Biochemist: The target is the bacterial protein Gph2. Where does the nanobody sit on it?

Structural biologist: Against a patch of helices and neighbouring loops, where hydrophobic side chains lie beside charged ones. Every structure and outcome here comes from prediction, with nothing measured experimentally.

Biochemist: The target sequence is: MRTLFLDLDGTLTDPAPGIAACFVHAAHVLGHGSIGLAEVRRFIGPPLREAFAEILATRDSVRIEEAVRVYRERFGTLGLFENSVYPGVPEALAQLRQAGHGLCLVTSKAAVYAERIIDHFGLRSHVPRVYGAELSGERSTKAELIAHALERESLTPADACMIGDREHDVLGAKAHGLVAIGVTWGYGSRAELETAGADRIVDTLEELVLAVRALRETRGRAAR

The starting nanobody, numbered sequentially rather than by an antibody scheme, is: QVQLVESGGGSVQAGGSLRLSCAASGTTYLIYFMGWFRQAPGKEREGVAALHVVSLRTYYADSVKGRFTVSLDNAKNTVYLQMNSLKPEDTALYYCAASRSPVGPGLRPRDANYWGQGTQVTVSA

This is the structural model for those sequences.
Amino acid sequence: MRTLFLDLDGTLTDPAPGIAACFVHAAHVLGHGSIGLAEVRRFIGPPLREAFAEILATRDSVRIEEAVRVYRERFGTLGLFENSVYPGVPEALAQLRQAGHGLCLVTSKAAVYAERIIDHFGLRSHVPRVYGAELSGERSTKAELIAHALERESLTPADACMIGDREHDVLGAKAHGLVAIGVTWGYGSRAELETAGADRIVDTLEELVLAVRALRETRGRAAR
Amino acid sequence: QVQLVESGGGSVQAGGSLRLSCAASGTTYLIYFMGWFRQAPGKEREGVAALHVVSLRTYYADSVKGRFTVSLDNAKNTVYLQMNSLKPEDTALYYCAASRSPVGPGLRPRDANYWGQGTQVTVSA
């Protein structure tokens, strides 16, 4: 039985309304000036502190932590629910679970927020375990999160598959020798997923279910 | 503030196509939705199509689904409406609109915060 590590933002849920509004809010409060909404797209997925380091052009942790705090003042009350589930996700998760796959969330979003989002949208029964960043910023890269999830689930890299929409999902998976499936309905380009070395790239949730099945069958035939 | 300038209106025979453009300028970082409304003589202004500028999720009135496509060129802050298979019922003054609300479809006129001047589309039988 293979366990699937699922990204949240841009894979199961579309967080763009909330994330964009919270970046704009933080930029305004901090007097940084305007941030273009096109620029916001590239920051959907990566760790929040890395986004602010780039936006503010700084390595000053005091400035970055202030930005994170201001962002979270809005995010924790409004932004996390300015969100939606991609059409077909609950059905795809049910199909994967019924096929015998374990499902875990593996997200750069802080775990406390990811837990609330999963519960809010009624996805908990499909994805019971959440591996997310600490609020402190510890364990926020996809590679760190995957290492943590493998340890906690007592899995080898051969037992798991990472599914996500951004290059960091693929790169994090390949750093551990996981199969990586890139999805194109989120915030990454097909080109970035290809360049990162995704083993499969799918355009629909139906194709995702089929790709997971095909990869499971191929590994079964290889007899190890 | 935000200014919206439409272009691309005109006259066309039924079954034809037109492409409207709407360039946004000013404080466009406050705009989460851009879209198109229309008003035929004697009728209320109605939503036609909209998109969220970050997610690119699109919304369409039932009367135009499959015939009209809204899209964004974010480098130019310009939203387009490609109108295919035009019908005489599509004749109206078409308005570009923008919303500061980060959520919800922007298909209700009261959800819009900024309006263009309008561009006429006339579809003859």
């Amino acid at each position: 039985m293979r366990t699937l590590f699922l990204d949240l933002d841009g894979t199961l849920t579309d967080p763009a309304p909330g994330i964009a509004a919270c970046f704009v809010h933080a930029a305004h409060v901090l007097g940084h000036g305007s941030i273009g909404l096109a620029e916001v797209r590239r920051f959907i997925g990566p760790p929040l502190r890395e986004a602010f380091a780039e936006i503010l052009a700084t390595r000053d942790s005091v400035r970055i932590e202030e930005a994170v705090r201001v962002y979270r003042e809005r995010f924790g009350t409004l932004g996390l629910f300015e969100n939606s589930v991609y059409p077909g996700v609950p059905e795809a998760l049910a199909q994967l679970r019924q096929a015998g796959h374990g499902l875990c969330l593996v997200t750069s979003k802080a775990a406390v927020y990811a837990e609330r989002i999963i519960d809010h949208f009624g996805l908990r029964s499909h994805v019971p375990r959440v591996y997310g960043a600490e609020l402190s910023g510890e364990r926020s890269t996809k590679a760190e999160l995957i290492a943590h999830a493998l340890e906690r689930e007592s899995l080898t890299p051969a037992d798991a598959c990472m599914i996500g929409d951004r290059e960091h999902d693929v790169l994090g998976a390949k750093a551990h020798g996981l199969v990586a499936i890139g999805v194109t309905w989120g915030y990454g380009s097909r080109a970035e997923l290809e360049t990162a070395g995704a083993d499969r790239i799918v355009d629909t949730l139906e194709e995702l279910v089929l790709a997971v099945r095909a990869l499971r069958e191929t590994r079964g035939r290889a007899a190890r | 503030q935000v200014q919206l300038v439409e272009s691309g209106g005109g006259s066309v025979q039924a079954g034809g196509s037109l492409r409207l453009s709407c360039a946004a300028s000013g404080t466009t970082y406050l705009i989460y939705f851009m879209g198109w409304f229309r008003q035929a003589p004697g009728k209320e202004r109605e939503g036609v199509a909209a998109l969220h500028v970050v997610s690119l999720r699109t919304y369409y009135a039932d009367s135009v689904k499959g015939r009209f496509t809204v899209s964004l060129d974010n480098a130019k802050n310009t939203v387009y409406l490609q109108m295919n298979s035009l019908k005489p019922e599509d004749t109206a003054l078409y308005y570009c609109a923008a919303s500061r609300s980060p959520v919800g479809p922007g298909l209700r006129p009261r959800d819009a915060n900024y309006w263009g001047q309008g561009t006429q589309v006339t579809v003859s039988a």

That is our first template, the best design so far, against which a mutant is judged. What does V54M/V103K do?

Structural biologist: Predicted affinity is much lower. In the template, Val54 of CDR2 nestles against the target's Ala16, Ala20, Leu37 and Arg41, with a backbone hydrogen bond to Arg41, while Val103 of CDR3 rests on target Glu82. The mutant cannot be placed reliably. Both replacements are longer and may not fit, but either could be responsible.

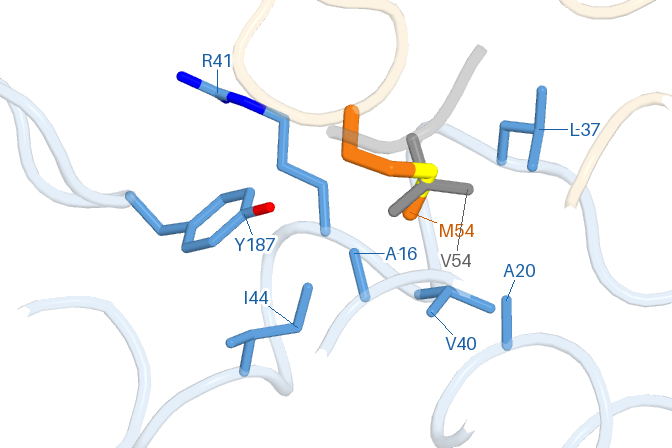
V54M near target Ala16, Ala20, Leu37 and Arg41, with the old side chain gray, the new one orange and target residues blue. In every panel, a dashed line is a polar contact in that particular model; a bond that most other predictions lack is treated as absent in the text.

Biochemist: And I31F/R57E?

Structural biologist: It underperforms badly in silico, with no dependable binding mode. Binder Ile31 in CDR1 only grazes target Leu37, and Arg57 in CDR2 grazes target Ser84. Such light contacts explain little, though glutamate might be repelled by the target's nearby Asp14.

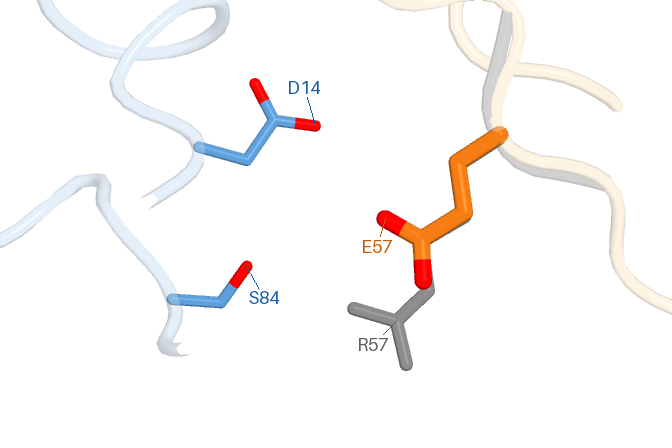
R57E, overlaid on the template's pose, with target Asp14 and Ser84.

Biochemist: What about Y32F/S55K?

Structural biologist: The predicted effect is strongly negative. The template's Tyr32, in CDR1, lies on target Ala20, Ala21 and Leu37, while Ser55, in CDR2, skims target Asp14, Ala16, Arg41 and Tyr187. The mutant's position is uncertain. Lysine might crowd that spot or repel Arg41, but the mutations aren't separated.

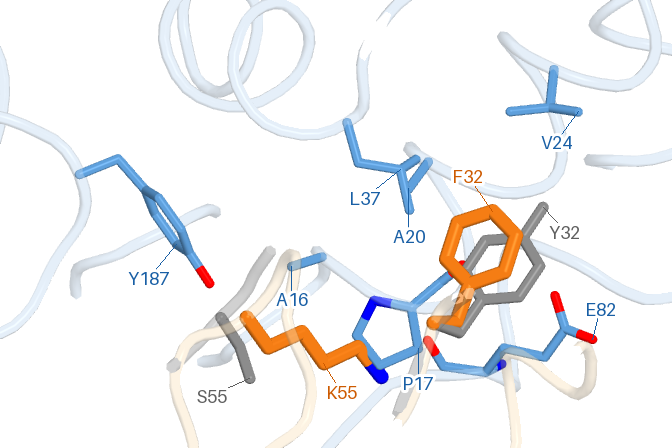
Y32F/S55K, overlaid on the template's pose, with target Ala16, Ala20, Leu37 and Tyr187.

Biochemist: How does Y32F/F33N fare?

Structural biologist: It is predicted to improve binding, and becomes the template. Phe32 keeps tyrosine's contacts and also reaches target Val24, a nonpolar surface well suited to an aromatic ring. Binder residue 33 has no consistent target contact before or after, so any effect there is presumably indirect. Neither mutation can take the credit alone.

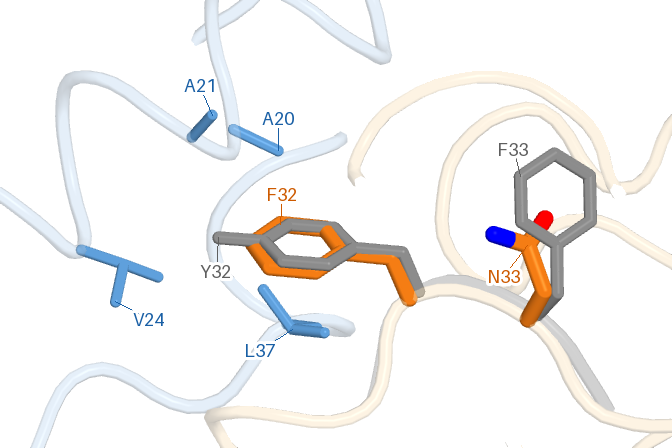
Y32F/F33N with target Ala20, Ala21, Val24 and Leu37.

Biochemist: What happens with R57N?

Structural biologist: Predicted affinity falls sharply, and no convincing complex forms. Binder Arg57 only brushes the target's Asp14, Ser84 and Tyr86, yet this single change is enough. Short, neutral asparagine probably lacks the reach and charge to attract Asp14.

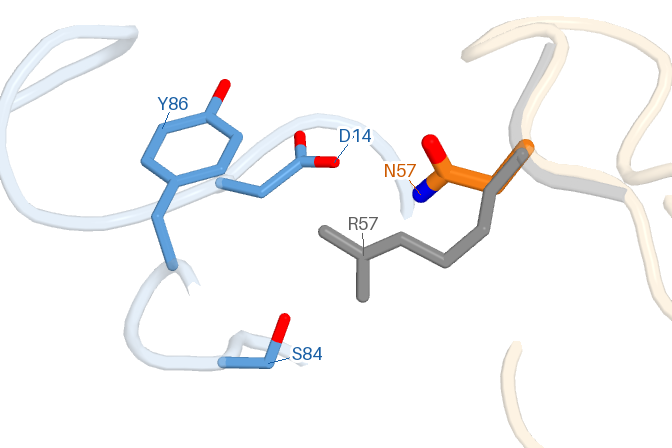
R57N, overlaid on the template's pose, with target Asp14, Ser84 and Tyr86.

Biochemist: And Y29L/S55G?

Structural biologist: That pair is predicted to impair binding severely. The template's Tyr29, in CDR1, lightly touches target Val24, Ile35 and Leu37, and Ser55 still skims the area around target Arg41. The mutant has no trustworthy placement. Glycine could loosen CDR2, or the lost ring could matter; the contacts don't decide it.

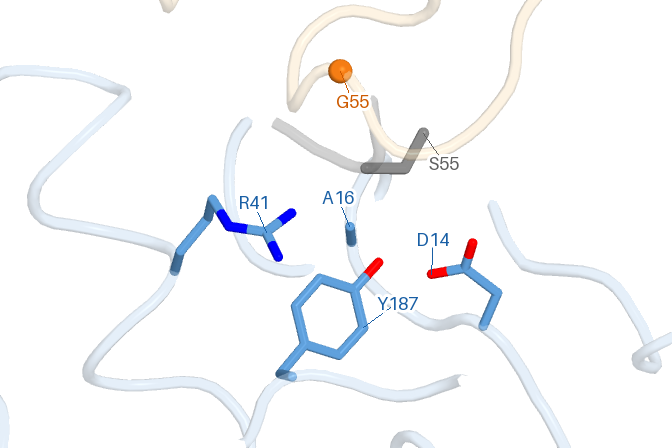
S55G, overlaid on the template's pose, with target Asp14, Ala16, Arg41 and Tyr187.

Biochemist: What of H52W/R57Y, both in CDR2?

Structural biologist: It greatly underperforms in silico and cannot be positioned with confidence. The template's His52 sits against target Pro17, where tryptophan may be too bulky. But tyrosine also removes the positive charge near target Asp14, which might suffice.

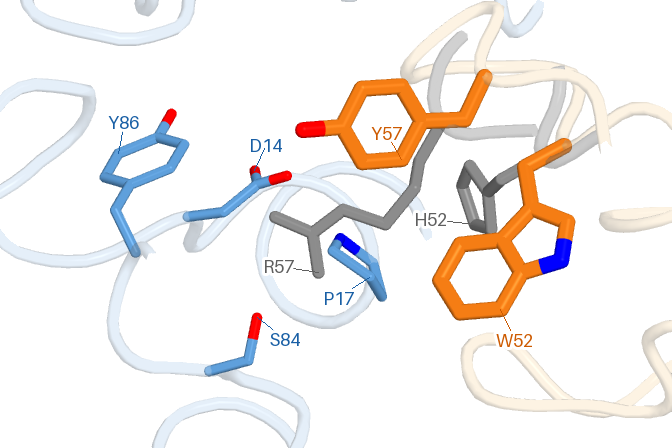
H52W/R57Y with target Asp14, Pro17, Ser84 and Tyr86.

Biochemist: Does L30F change anything?

Structural biologist: The predicted effect is essentially neutral, so the template stays. Leu30 in CDR1 just grazes target Val24, and Phe30 makes no lasting contact. The position appears peripheral.

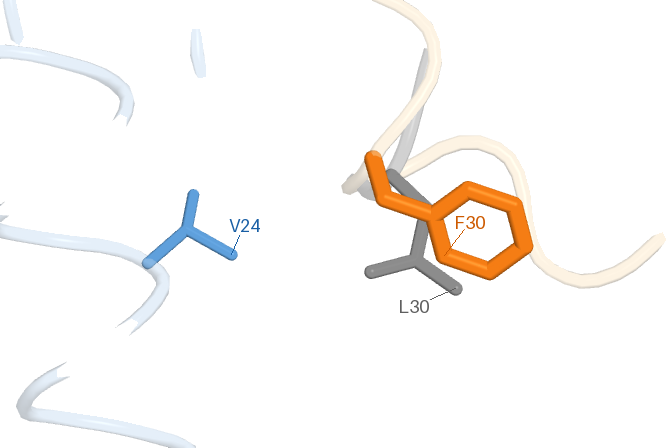
L30F with target Val24.

Biochemist: How about V54Y/L56I?

Structural biologist: Predicted affinity is far lower. Binder Tyr54 keeps valine's contacts with target Ala20, Leu37 and Val40, but loses Ala16 and the backbone hydrogen bond to Arg41. Ile56 leans on Arg41 as leucine does. Elsewhere, binder Tyr29 settles onto Val24 and Ser55 onto Tyr187, while Phe32 leaves Leu37. The large ring plausibly displaces CDR2, though Ile56 may contribute.

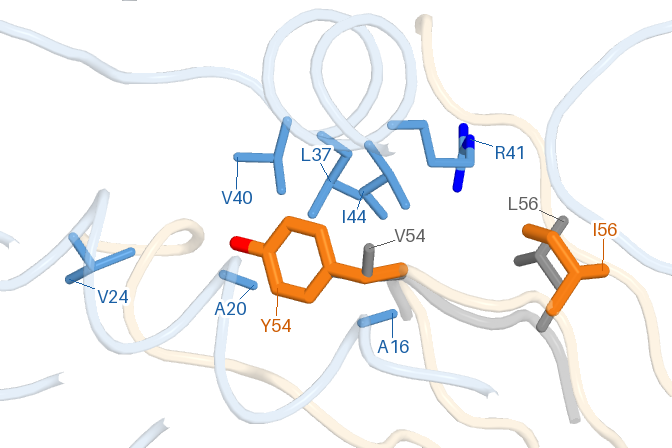
V54Y/L56I with target Ala16, Ala20, Leu37, Val40 and Arg41.

Biochemist: And F32V?

Structural biologist: It is predicted to impair binding greatly, leaving no reliable pose. The template's Phe32 spans target Ala20, Ala21, Val24 and Leu37. Valine is hydrophobic too, but probably too short to cover that surface.

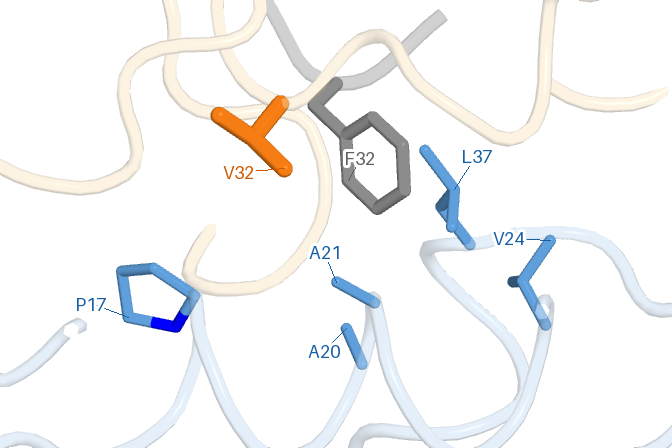
F32V with target Ala20, Ala21, Val24 and Leu37.

Biochemist: What does S55E/R57I give?

Structural biologist: A large negative predicted effect, with the binder's placement unresolved. In the template, both residues lightly touch target Asp14. Adding a negative charge while removing a positive one could disfavor that approach, although losing Arg57 may be enough.

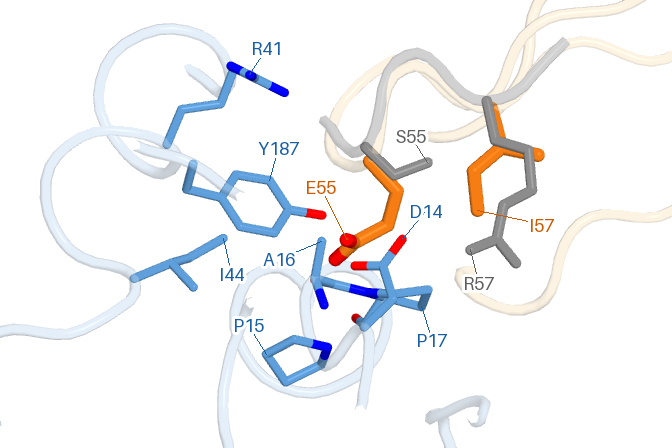
S55E/R57I, overlaid on the template's pose, with target Asp14, Ala16, Arg41 and Tyr187.

Biochemist: What about I31T?

Structural biologist: It outperforms the template in silico and replaces it. Isoleucine and threonine both merely graze target Leu37, so the contacts don't explain the gain. A smaller, more polar side chain that keeps the beta branch may suit CDR1 better.

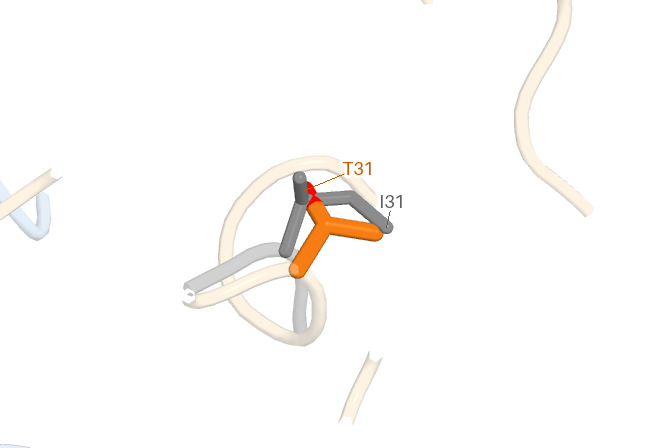
I31T, with no target residue close enough to draw.

Biochemist: And P102F, in CDR3?

Structural biologist: Predicted affinity drops steeply. Binder Pro102 fits against target Ala21 and Glu82, whereas Phe102 only brushes Ser84, and the nanobody shifts. Its Thr31 moves onto Ala20 and Ala21 and its Val54 presses on Arg41, but Phe32 loses Ala20, Ala21 and Val24. Proline's compactness and rigidity probably help hold the original arrangement.

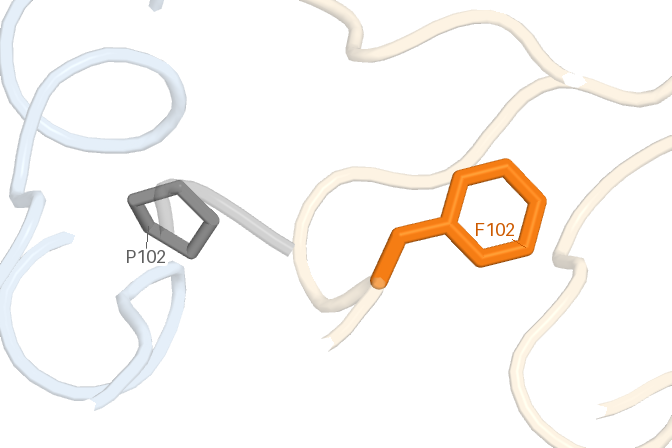
P102F, with the template overlaid on the new pose and no target residue close enough to draw.

Biochemist: How does T31N compare?

Structural biologist: It underperforms in silico. Binder Asn31 grazes target Leu37 just as threonine does, and Val54 gains packing against target Arg41, neither of which explains the decline. Polarity alone seems insufficient at 31; shape may matter too.

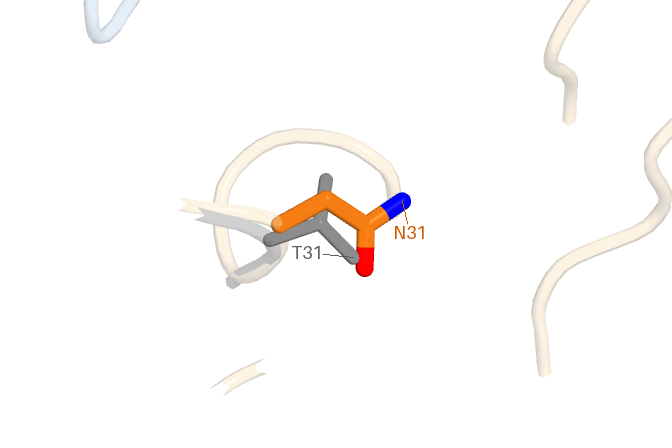
T31N, with no target residue close enough to draw.

Biochemist: What about the reversion F32Y?

Structural biologist: Predicted affinity is about unchanged, and the template stays. Binder Tyr32 covers target Ala20, Ala21, Val24 and Leu37, just like phenylalanine. The ring seems to matter more than the hydroxyl, which cautions against crediting the earlier gain to Y32F alone.

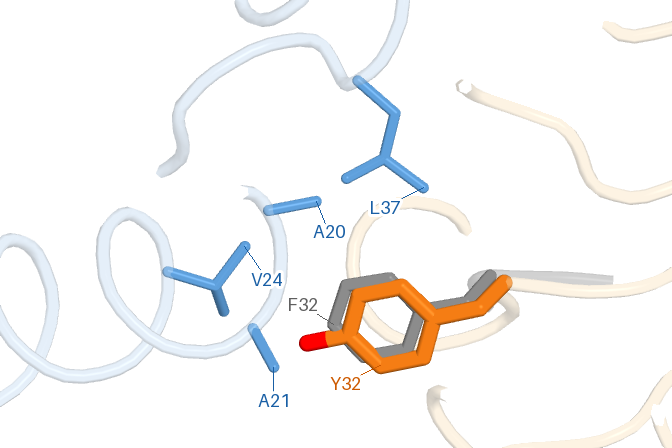
F32Y with target Ala20, Ala21, Val24 and Leu37.

Biochemist: And T31I/F32Y?

Structural biologist: The predicted effect is strongly negative. Binder Ile31 still only skims target Leu37, but Tyr32 now misses target Val24. Since F32Y alone is neutral, this points to isoleucine, at least beside tyrosine. Perhaps residue 31 influences how the neighbouring ring sits.

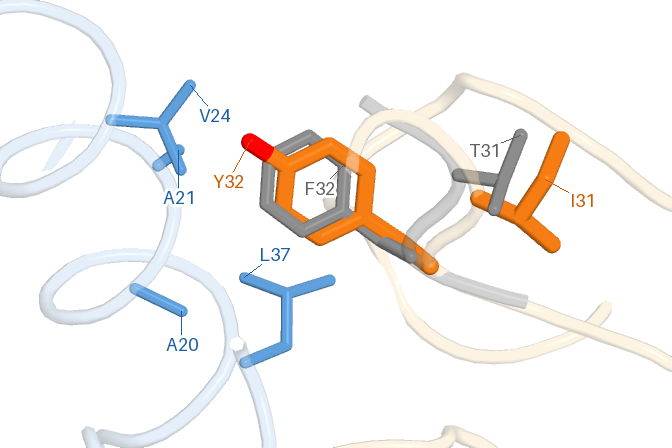
T31I/F32Y with target Ala20, Ala21, Val24 and Leu37.

Biochemist: Which design comes out best overall?

Structural biologist: The one carrying I31T/Y32F/F33N. Its predicted affinity is much higher than the starting nanobody's, and its interface is modelled with confidence.

Its sequence is: QVQLVESGGGSVQAGGSLRLSCAASGTTYLTFNMGWFRQAPGKEREGVAALHVVSLRTYYADSVKGRFTVSLDNAKNTVYLQMNSLKPEDTALYYCAASRSPVGPGLRPRDANYWGQGTQVTVSA

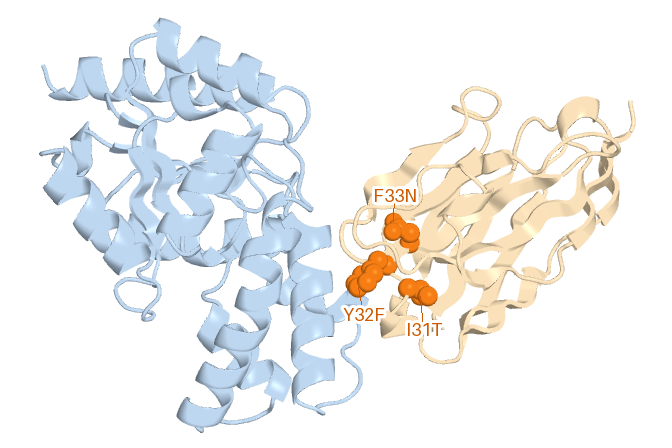
The final complex, with the target pale blue, the binder pale orange and the side chains changed by I31T/Y32F/F33N as orange spheres.

Biochemist: So what does this target want from a binder?

Structural biologist: The predictions favor an aromatic ring at binder position 32, phenylalanine or tyrosine, across target Ala20, Ala21, Val24 and Leu37. Next door, they prefer threonine at 31 to isoleucine or asparagine. Asn33 is retained, though its own contribution is unknown.

In CDR2, they favor compact Val54 against target Ala16, Ala20, Leu37 and Val40, with the backbones of Val54 and Ser55 hydrogen-bonded to Arg41. Long, positive Arg57 forms a salt bridge with target Asp14 in the final model. In CDR3, small, rigid Pro102 suits target Ala21 and Glu82. Supporting binder contacts are Tyr29 on Ser34, His52 on Pro17, Val53 on Leu37, Leu56 on Arg41, framework Asn74 on Ala38 and Val103 on Glu82.

The predictions argue against shrinking the ring at 32, putting bulk at 102 or giving up Arg57. Larger residues at 52 and 54, and replacements for Ser55, also look risky, though that evidence comes only from paired mutations.